# Side-chain changes in a minibinder against an NTF2 fold protein

The target is an NTF2 fold domain-containing protein from Chloroflexota, possibly just one domain of it. The site lies mostly on its β-strands, which present a mix of basic, polar and hydrophobic side chains.

Target sequence: MDARVKNAVCTSVYRQFPELKGAPPRVKALPADKYQLIFHGQAKTADGKTLSRTVRVVSDENGKILKLTTSR

Starting 81-residue binder: SNSEELIKRIASPKFKKEFKKNKKKLKKKVLEKKKKNPKITDETAKNILDRIDEIDDILNGQPKPDEDDAPFVKETLDEIQ

A model of the two together, with the target as the first chain:
């Protein structure tokens, strides 16, 4: 995956999910010039508890986000 | 290791056939849970439905499922149960 494209996707995801900043995603190549990026982080609930969060993203080679799902 | 066993299970033809057979039923169950629990938002339900579709892609895709995929599949199915 082109480093500039990866950074653009990360910037978009971090803007939507600020709690994911700090650790780079795992990146996998998929068929048809697609990429999967897996972001792992933690979020705090309103009552102060810490929850782990995983965001899974599929992008094309140009950094267009095709799919995005979150864990609870 | 436990990850390798889970990966082998979800990569098996048996698991793939069973998931394909039950995919619509799983989606129905998510929608029924949404109706019964007012705390489940439209966004939460859509995310789980999209996760079910992602499992379908994982089981049919190349490369084969790995250590990032197996926990995701298990967590998604457990959440629906």
């Amino acid at each position: 995956m082109d480093a500039r494209v990866k950074n653009a996707v990360c910037t978009s995801v971090y803007r939507q999910f600020p709690e994911l900043k700090g650790a780079p995603p795992r990146v996998k190549a998929l068929p048809a010039d697609k990429y999967q990026l897996i972001f792992h982080g933690q979020a705090k609930t309103a009552d102060g508890k810490t929850l782990s969060r995983t965001v899974r993203v599929v992008s094309d080679e140009n950094g267009k986000i095709l799919k995005l799902t979150t864990s609870r | 290791s436990n990850s390798e066993e889970l990966i082998k299970r979800i990569a098996s033809p048996k698991f793939k056939k069973e998931f394909k057979k039950n995919k619509k039923k799983l989606k129905k169950k998510v929608l029924e849970k949404k109706k019964k629990n007012p705390k489940i938002t439209d966004e939460t339900a859509k995310n789980i439905l999209d996760r079910i579709d992602e499992i379908d892609d994982i089981l049919n895709g190349q490369p084969k499922p790995d250590e990032d995929d197996a926990p995701f599949v298990k967590e998604t199915l457990d959440e629906i149960q």

All structures and outcomes here are computed, not measured. Each design makes one change to the template, meaning the best binder so far.

## Design 1: Glu54→Asp

Binder Glu54, in helix 3, hydrogen-bonds to target Gln36 and Thr69 and lies against Arg56, forming a salt bridge. By the model's reckoning, the Asp variant is a far weaker binder than the template. No reliable pose emerges. Aspartate keeps the charge, but is probably too short for the same polar contacts and offers little nonpolar surface in their place.

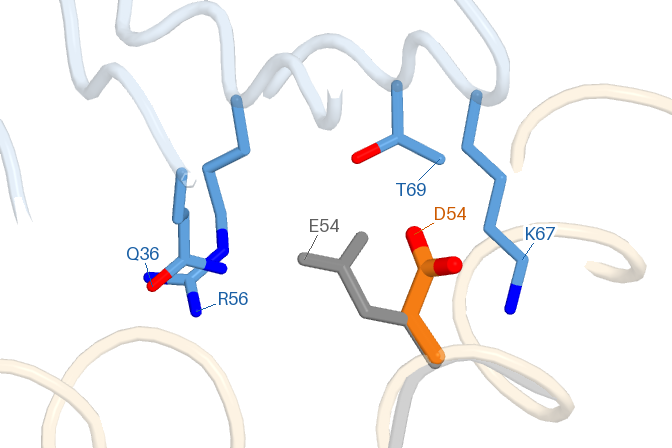
Glu54→Asp overlaid on the template pose, with the old side chain gray, the new one orange, and target Gln36, Arg56, Lys67 and Thr69 blue. The close-ups each come from a single predicted structure, whose polar contacts are dashed; the text counts only contacts that most of the models share.

## Design 2: Arg51→Leu

Arg51, also in binder helix 3, rests against target Thr69. The predicted binding verdict for leucine is much worse. The model cannot place this binder with confidence. Arginine's long, flexible chain and polar tip may suit this threonine-bearing stretch better than a short hydrophobic branch.

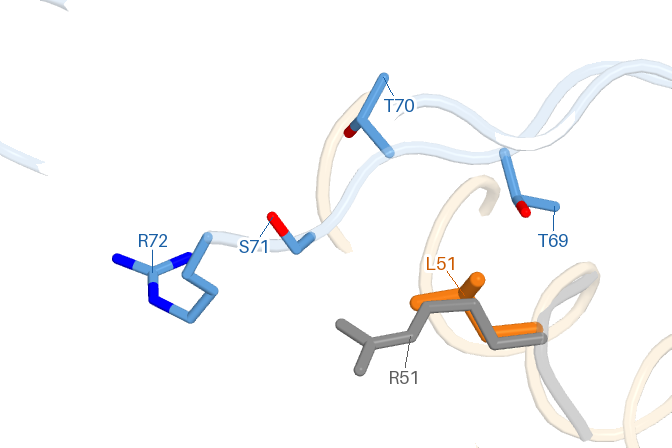
Arg51→Leu on the template pose, with target Thr69, Thr70, Ser71 and Arg72.

## Design 3: Asp68→Asn

Binder loop residue Asp68 nestles against target Arg26, Lys28 and Ile38, salt-bridging the first two, while its backbone hydrogen-bonds to Arg56. Set against the template, the Asn variant has inferior computed binding. Its pose is uncertain. Asparagine is nearly the same size but neutral, which suggests that the charge matters here.

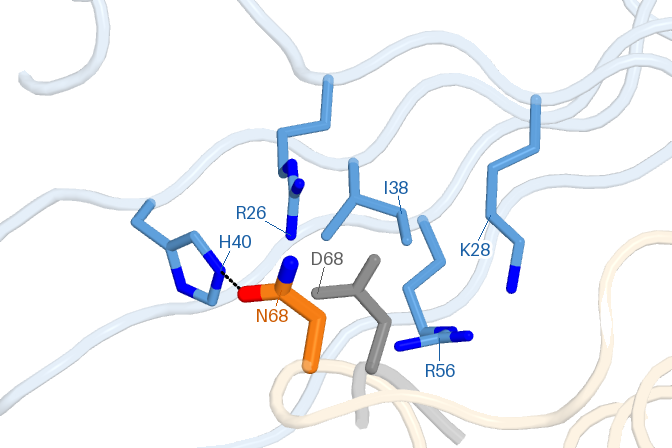
Asp68→Asn with target Arg26, Lys28, Ile38, His40 and Arg56.

## Design 4: Glu79→Leu

Glu79, in binder helix 4, only grazes target Arg72. When leucine is introduced, predicted binding is weakened.

Leu79 makes no lasting target contact. Binder Asp57 and Pro63 now meet target Leu30 and Lys28 respectively, and binder Gln62 forms a backbone-to-backbone hydrogen bond with target Ala29. However, binder Asp68 loses its salt bridge to Lys28, which may outweigh those gains.

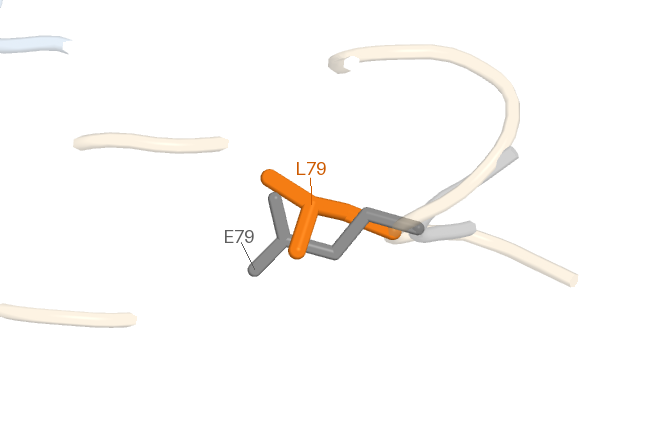
Glu79→Leu, with the template overlaid on the new pose.

## Design 5: Phe72→Ser

Phe72, in binder helix 4, lies against target Arg56. The model rates the Ser variant a far weaker binder, and finds no dependable pose. An aromatic ring gives arginine a broad surface to rest on, which a small hydroxyl side chain probably cannot replace.

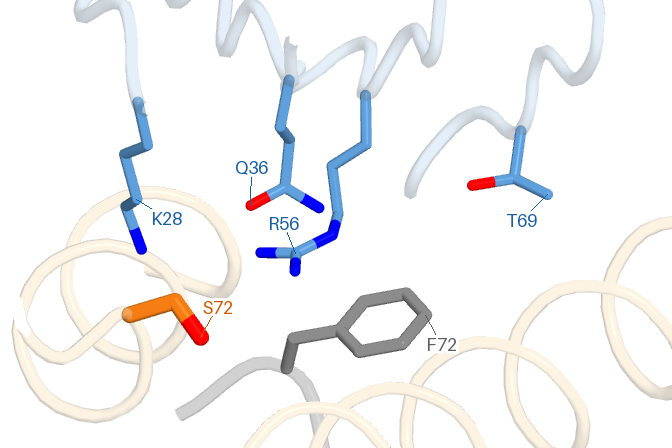
Phe72→Ser on the template pose, with target Lys28, Gln36, Arg56 and Thr69.

## Design 6: Asp50→Leu

Asp50, in binder helix 3, just brushes target Thr69. The computed binding verdict is steady, so the template stays. Leucine is equally peripheral. Binder Glu54 trades its hydrogen bond to target Thr69 for a salt bridge with Lys67, and binder Ile58 reaches target Arg56, apparently for little net effect.

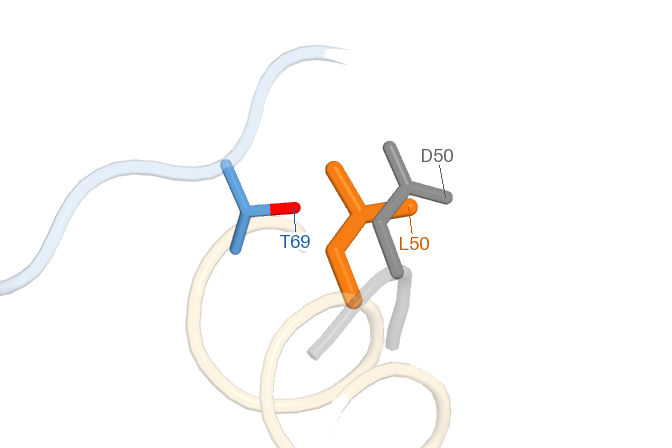
Asp50→Leu with target Thr69.

## Design 7: Asp68→Tyr

This change returns to the binder aspartate that bridges target Arg26 and Lys28. Compared with the template, the Tyr variant's predicted binding is far inferior, with no trustworthy pose. Like asparagine, tyrosine removes the charge, and its bulk may also crowd the loop away from the target.

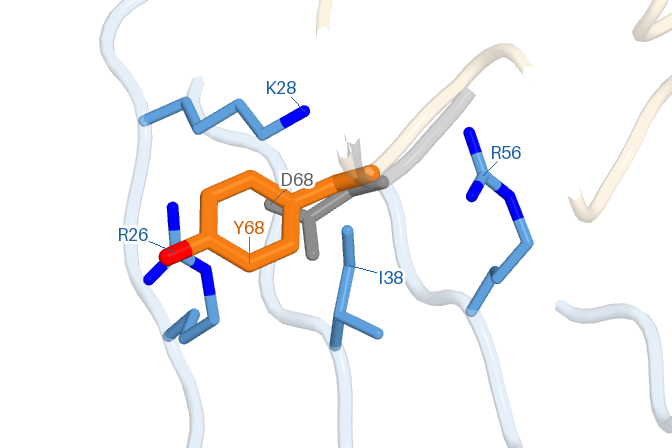
Asp68→Tyr on the template pose, with target Arg26, Lys28, Ile38 and Arg56.

## Design 8: Asp69→Tyr

Asp69, in binder helix 4, forms salt bridges with target Lys28 and Arg56. With tyrosine introduced, modelled binding is greatly weakened. The binder's placement is unresolved. Lost charge, added bulk or both could be responsible.

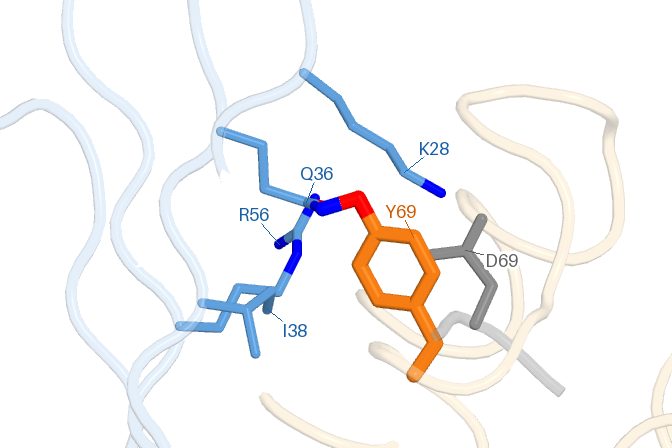
Asp69→Tyr with target Lys28, Gln36, Ile38 and Arg56.

## Design 9: Gly61→Ala

Gly61 sits in a binder loop with no consistent target contact. By the model's reckoning, the Ala variant is a stronger binder, and it becomes the template.

Ala61 touches target Lys28, while binder Asp57, Ile58 and Asn60 settle against target Leu30, Arg56 and Pro31 respectively. Binder Arg51 and Glu54 lose their packing and hydrogen bond with target Thr69, and binder Glu67 loses its salt bridge to target Arg26. The methyl group plausibly adds packing and also restricts a flexible loop.

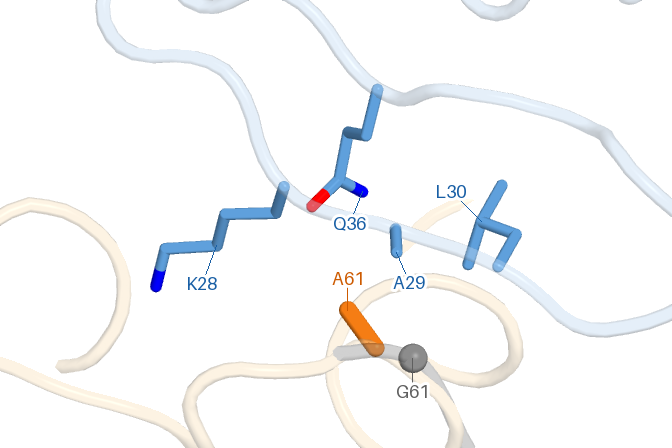
Gly61→Ala, with the earlier binder overlaid on the new pose, beside target Lys28, Ala29, Leu30 and Gln36.

## Design 10: Asn47→Asp

Asn47, in binder helix 3, hydrogen-bonds to the backbone of target Thr70. The predicted verdict is no real difference in binding, and the change is not kept. Asp47 has no stable contact, but binder Arg51 picks up a hydrogen bond to the Thr70 backbone, which may compensate.

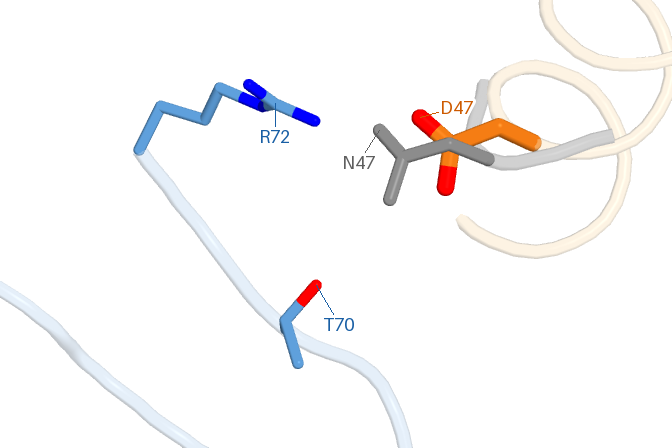
Asn47→Asp with target Thr70 and Arg72.

## Design 11: Ile58→Asn

Ile58, in binder helix 3, leans on target Arg56 in this template. Against that baseline, the Asn variant's computed binding is inferior. Asn58 hydrogen-bonds to target Gln36 instead. That bond probably does not repay the lost hydrophobic packing, and asparagine is also a poorer helix former.

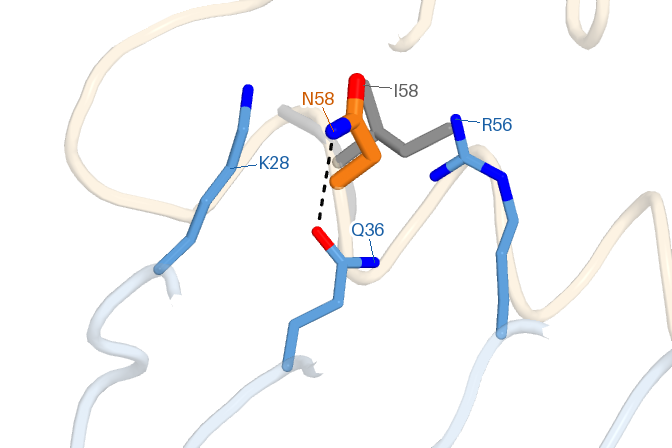
Ile58→Asn with target Lys28, Gln36 and Arg56.

## Design 12: Asp57→Leu

Asp57, in binder helix 3, touches target Leu30 and salt-bridges Lys67. When leucine goes in, predicted binding is weakened.

Leu57 only skims target Val58, and binder Ile58, Asn60 and Ala61 lose their packing on the target. Binder Asp53 takes over the Lys67 salt bridge, and binder Arg51 and Glu54 regain target Thr69. The change seems to undo much of the arrangement that came with Ala61.

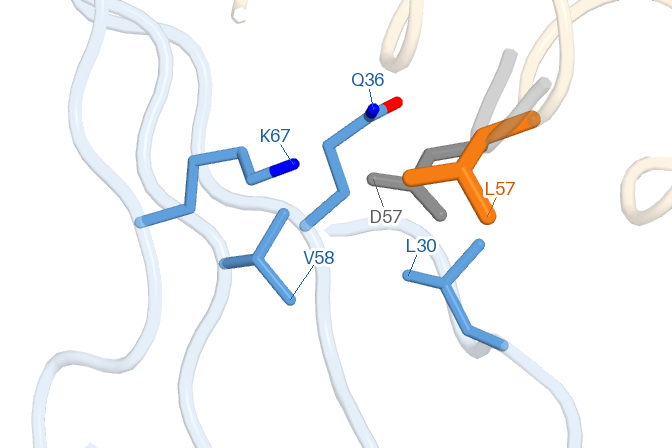
Asp57→Leu with target Leu30, Gln36, Val58 and Lys67.

## Design 13: Glu54→Leu

Binder Glu54 currently hydrogen-bonds to target Gln36 and holds Arg56 through packing and a salt bridge. The model judges the Leu variant a stronger binder, so the template now carries Leu54 and Ala61.

Leu54 fits against target Gln36, Arg56 and Val58. Binder Asn47 and Arg51 gain packing on target Thr69, as does binder Asp50 on target Lys67. Binder Asp57 gives up its Lys67 salt bridge, and binder Ile58 and Asn60 lose their packing.

Valine and the carbon stems of arginine and glutamine can form a nonpolar patch. Leucine probably covers it well enough to outweigh the lost charge, which aspartate could not do.

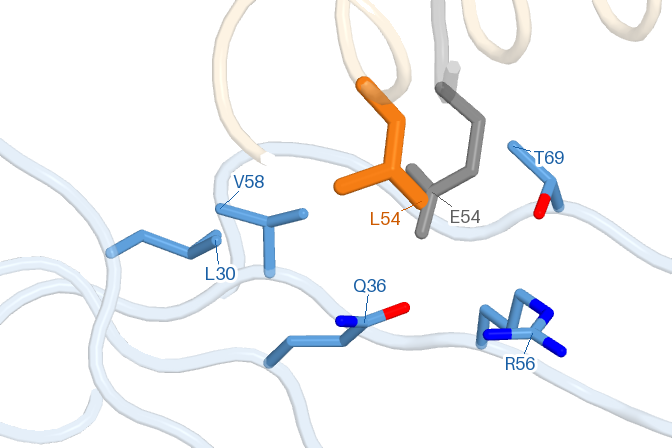
Glu54→Leu with target Leu30, Gln36, Arg56, Val58 and Thr69.

## Design 14: Pro63→Ala

Binder loop residue Pro63 has no persistent target contact. The modelled binding verdict is improved, and Ala63 joins the template.

Alanine makes no steady contact either. Binder Asp50 gains a salt bridge with target Lys67 and binder Asp68 gains packing on target Lys28, while binder Ala61 loses a contact with target Leu30. The effect looks indirect, perhaps because removing proline's ring lets the loop settle differently.

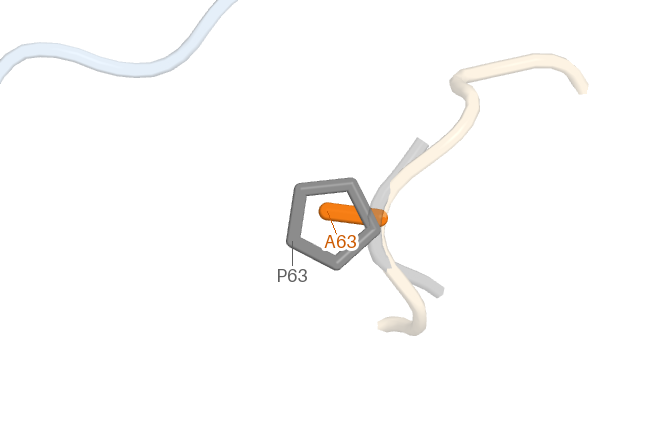
Close-up of Pro63→Ala, with no target residue near enough to draw.

## Design 15: Asp66→Gln

Asp66, in the same binder loop, salt-bridges target Lys28. Set against the template, the Gln variant is far inferior in predicted binding. No convincing pose is found. A longer, neutral side chain likely disrupts the cluster of acids around that lysine.

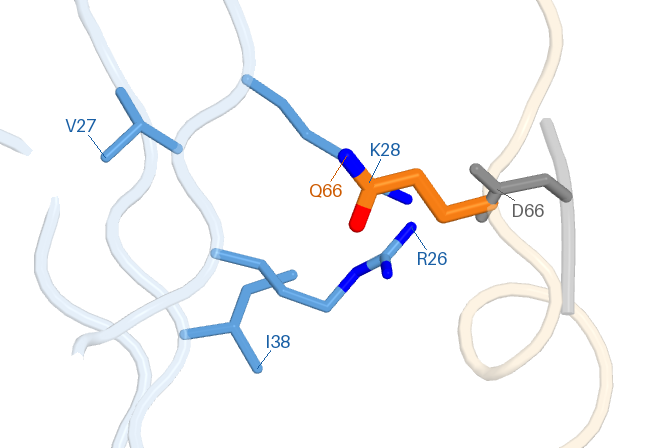
Asp66→Gln on the template pose, with target Arg26, Val27, Lys28 and Ile38.

## Design 16: Glu79→Tyr

Binder Glu79 still makes only glancing contact with target Arg72. Introducing tyrosine weakens computed binding. Tyr79 finds no regular partner, and the contacts do not explain the result. Since leucine also fares worse here, long-range attraction between glutamate and the basic target may contribute.

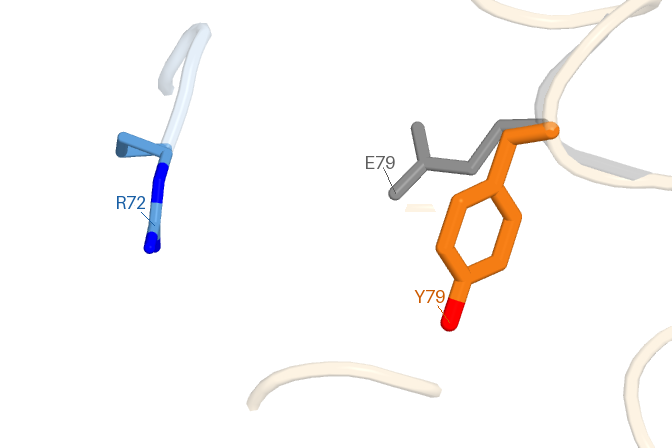
Glu79→Tyr with target Arg72.

## Design 17: Asp53→Gly

Asp53, in binder helix 3, lies against target Lys67 and pairs with its charge. By the model's estimate, the Gly variant is a weaker binder. Glycine hardly reaches Lys67, and binder Asp50 also loses its salt bridge there, although binder Asp57 gains one. Reduced contact and a less stable helix are both plausible causes.

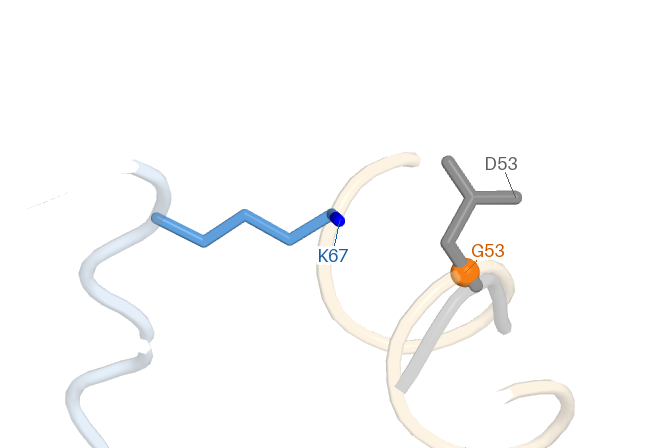
Asp53→Gly with target Lys67.

## Design 18: Asp57→Leu alongside Leu54 and Ala63

Binder Asp57 now rests on target Leu30 and Pro31 and salt-bridges Lys34. The predicted binding verdict for leucine is steady, so the template keeps aspartate.

Leu57 packs against target Leu30 and Val58, and binder Ala61 regains Leu30. Hydrophobic contact seems to offset the lost salt bridge this time. The contrast with design 12 shows how a change's effect can depend on the rest of the binder.

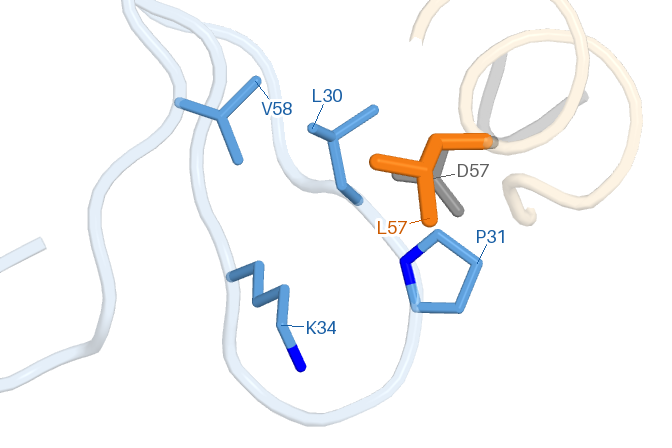
Asp57→Leu with target Leu30, Pro31, Lys34 and Val58.

## The resulting binder

The best overall is design 14, carrying Glu54→Leu, Gly61→Ala and Pro63→Ala. Its predicted binding is far better than the starting binder's, and its interface is modelled with confidence.

Final sequence: SNSEELIKRIASPKFKKEFKKNKKKLKKKVLEKKKKNPKITDETAKNILDRIDLIDDILNAQAKPDEDDAPFVKETLDEIQ

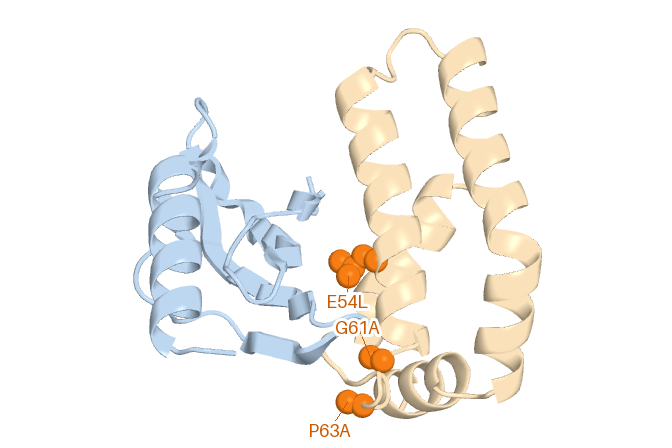
The whole final complex, with the target pale blue, the binder pale orange and the changed side chains as orange spheres.

## What this target wants from a binder

The predictions favor short acidic side chains at binder positions 66, 68 and 69, gathered around target Lys28, with Asp68 also engaging Arg26. Binder Asp53 and Asp50 serve target Lys67, although position 50 tolerates leucine in the starting binder.

Around target Arg56, they favor nonpolar packing: leucine at binder position 54, phenylalanine at 72, and isoleucine over asparagine at 58. Binder Arg51 suits the stretch at target Thr69 and Thr70. In the binder loop, alanine is preferred at 61 and 63, possibly for its effect on backbone shape.

The predictions argue against replacing the acids at 66, 68 and 69 with neutral residues, and against aspartate at 54, serine at 72, leucine at 51, glycine at 53, or leucine or tyrosine at 79. Position 47 accepts aspartate, while leucine at 57 is at best neutral.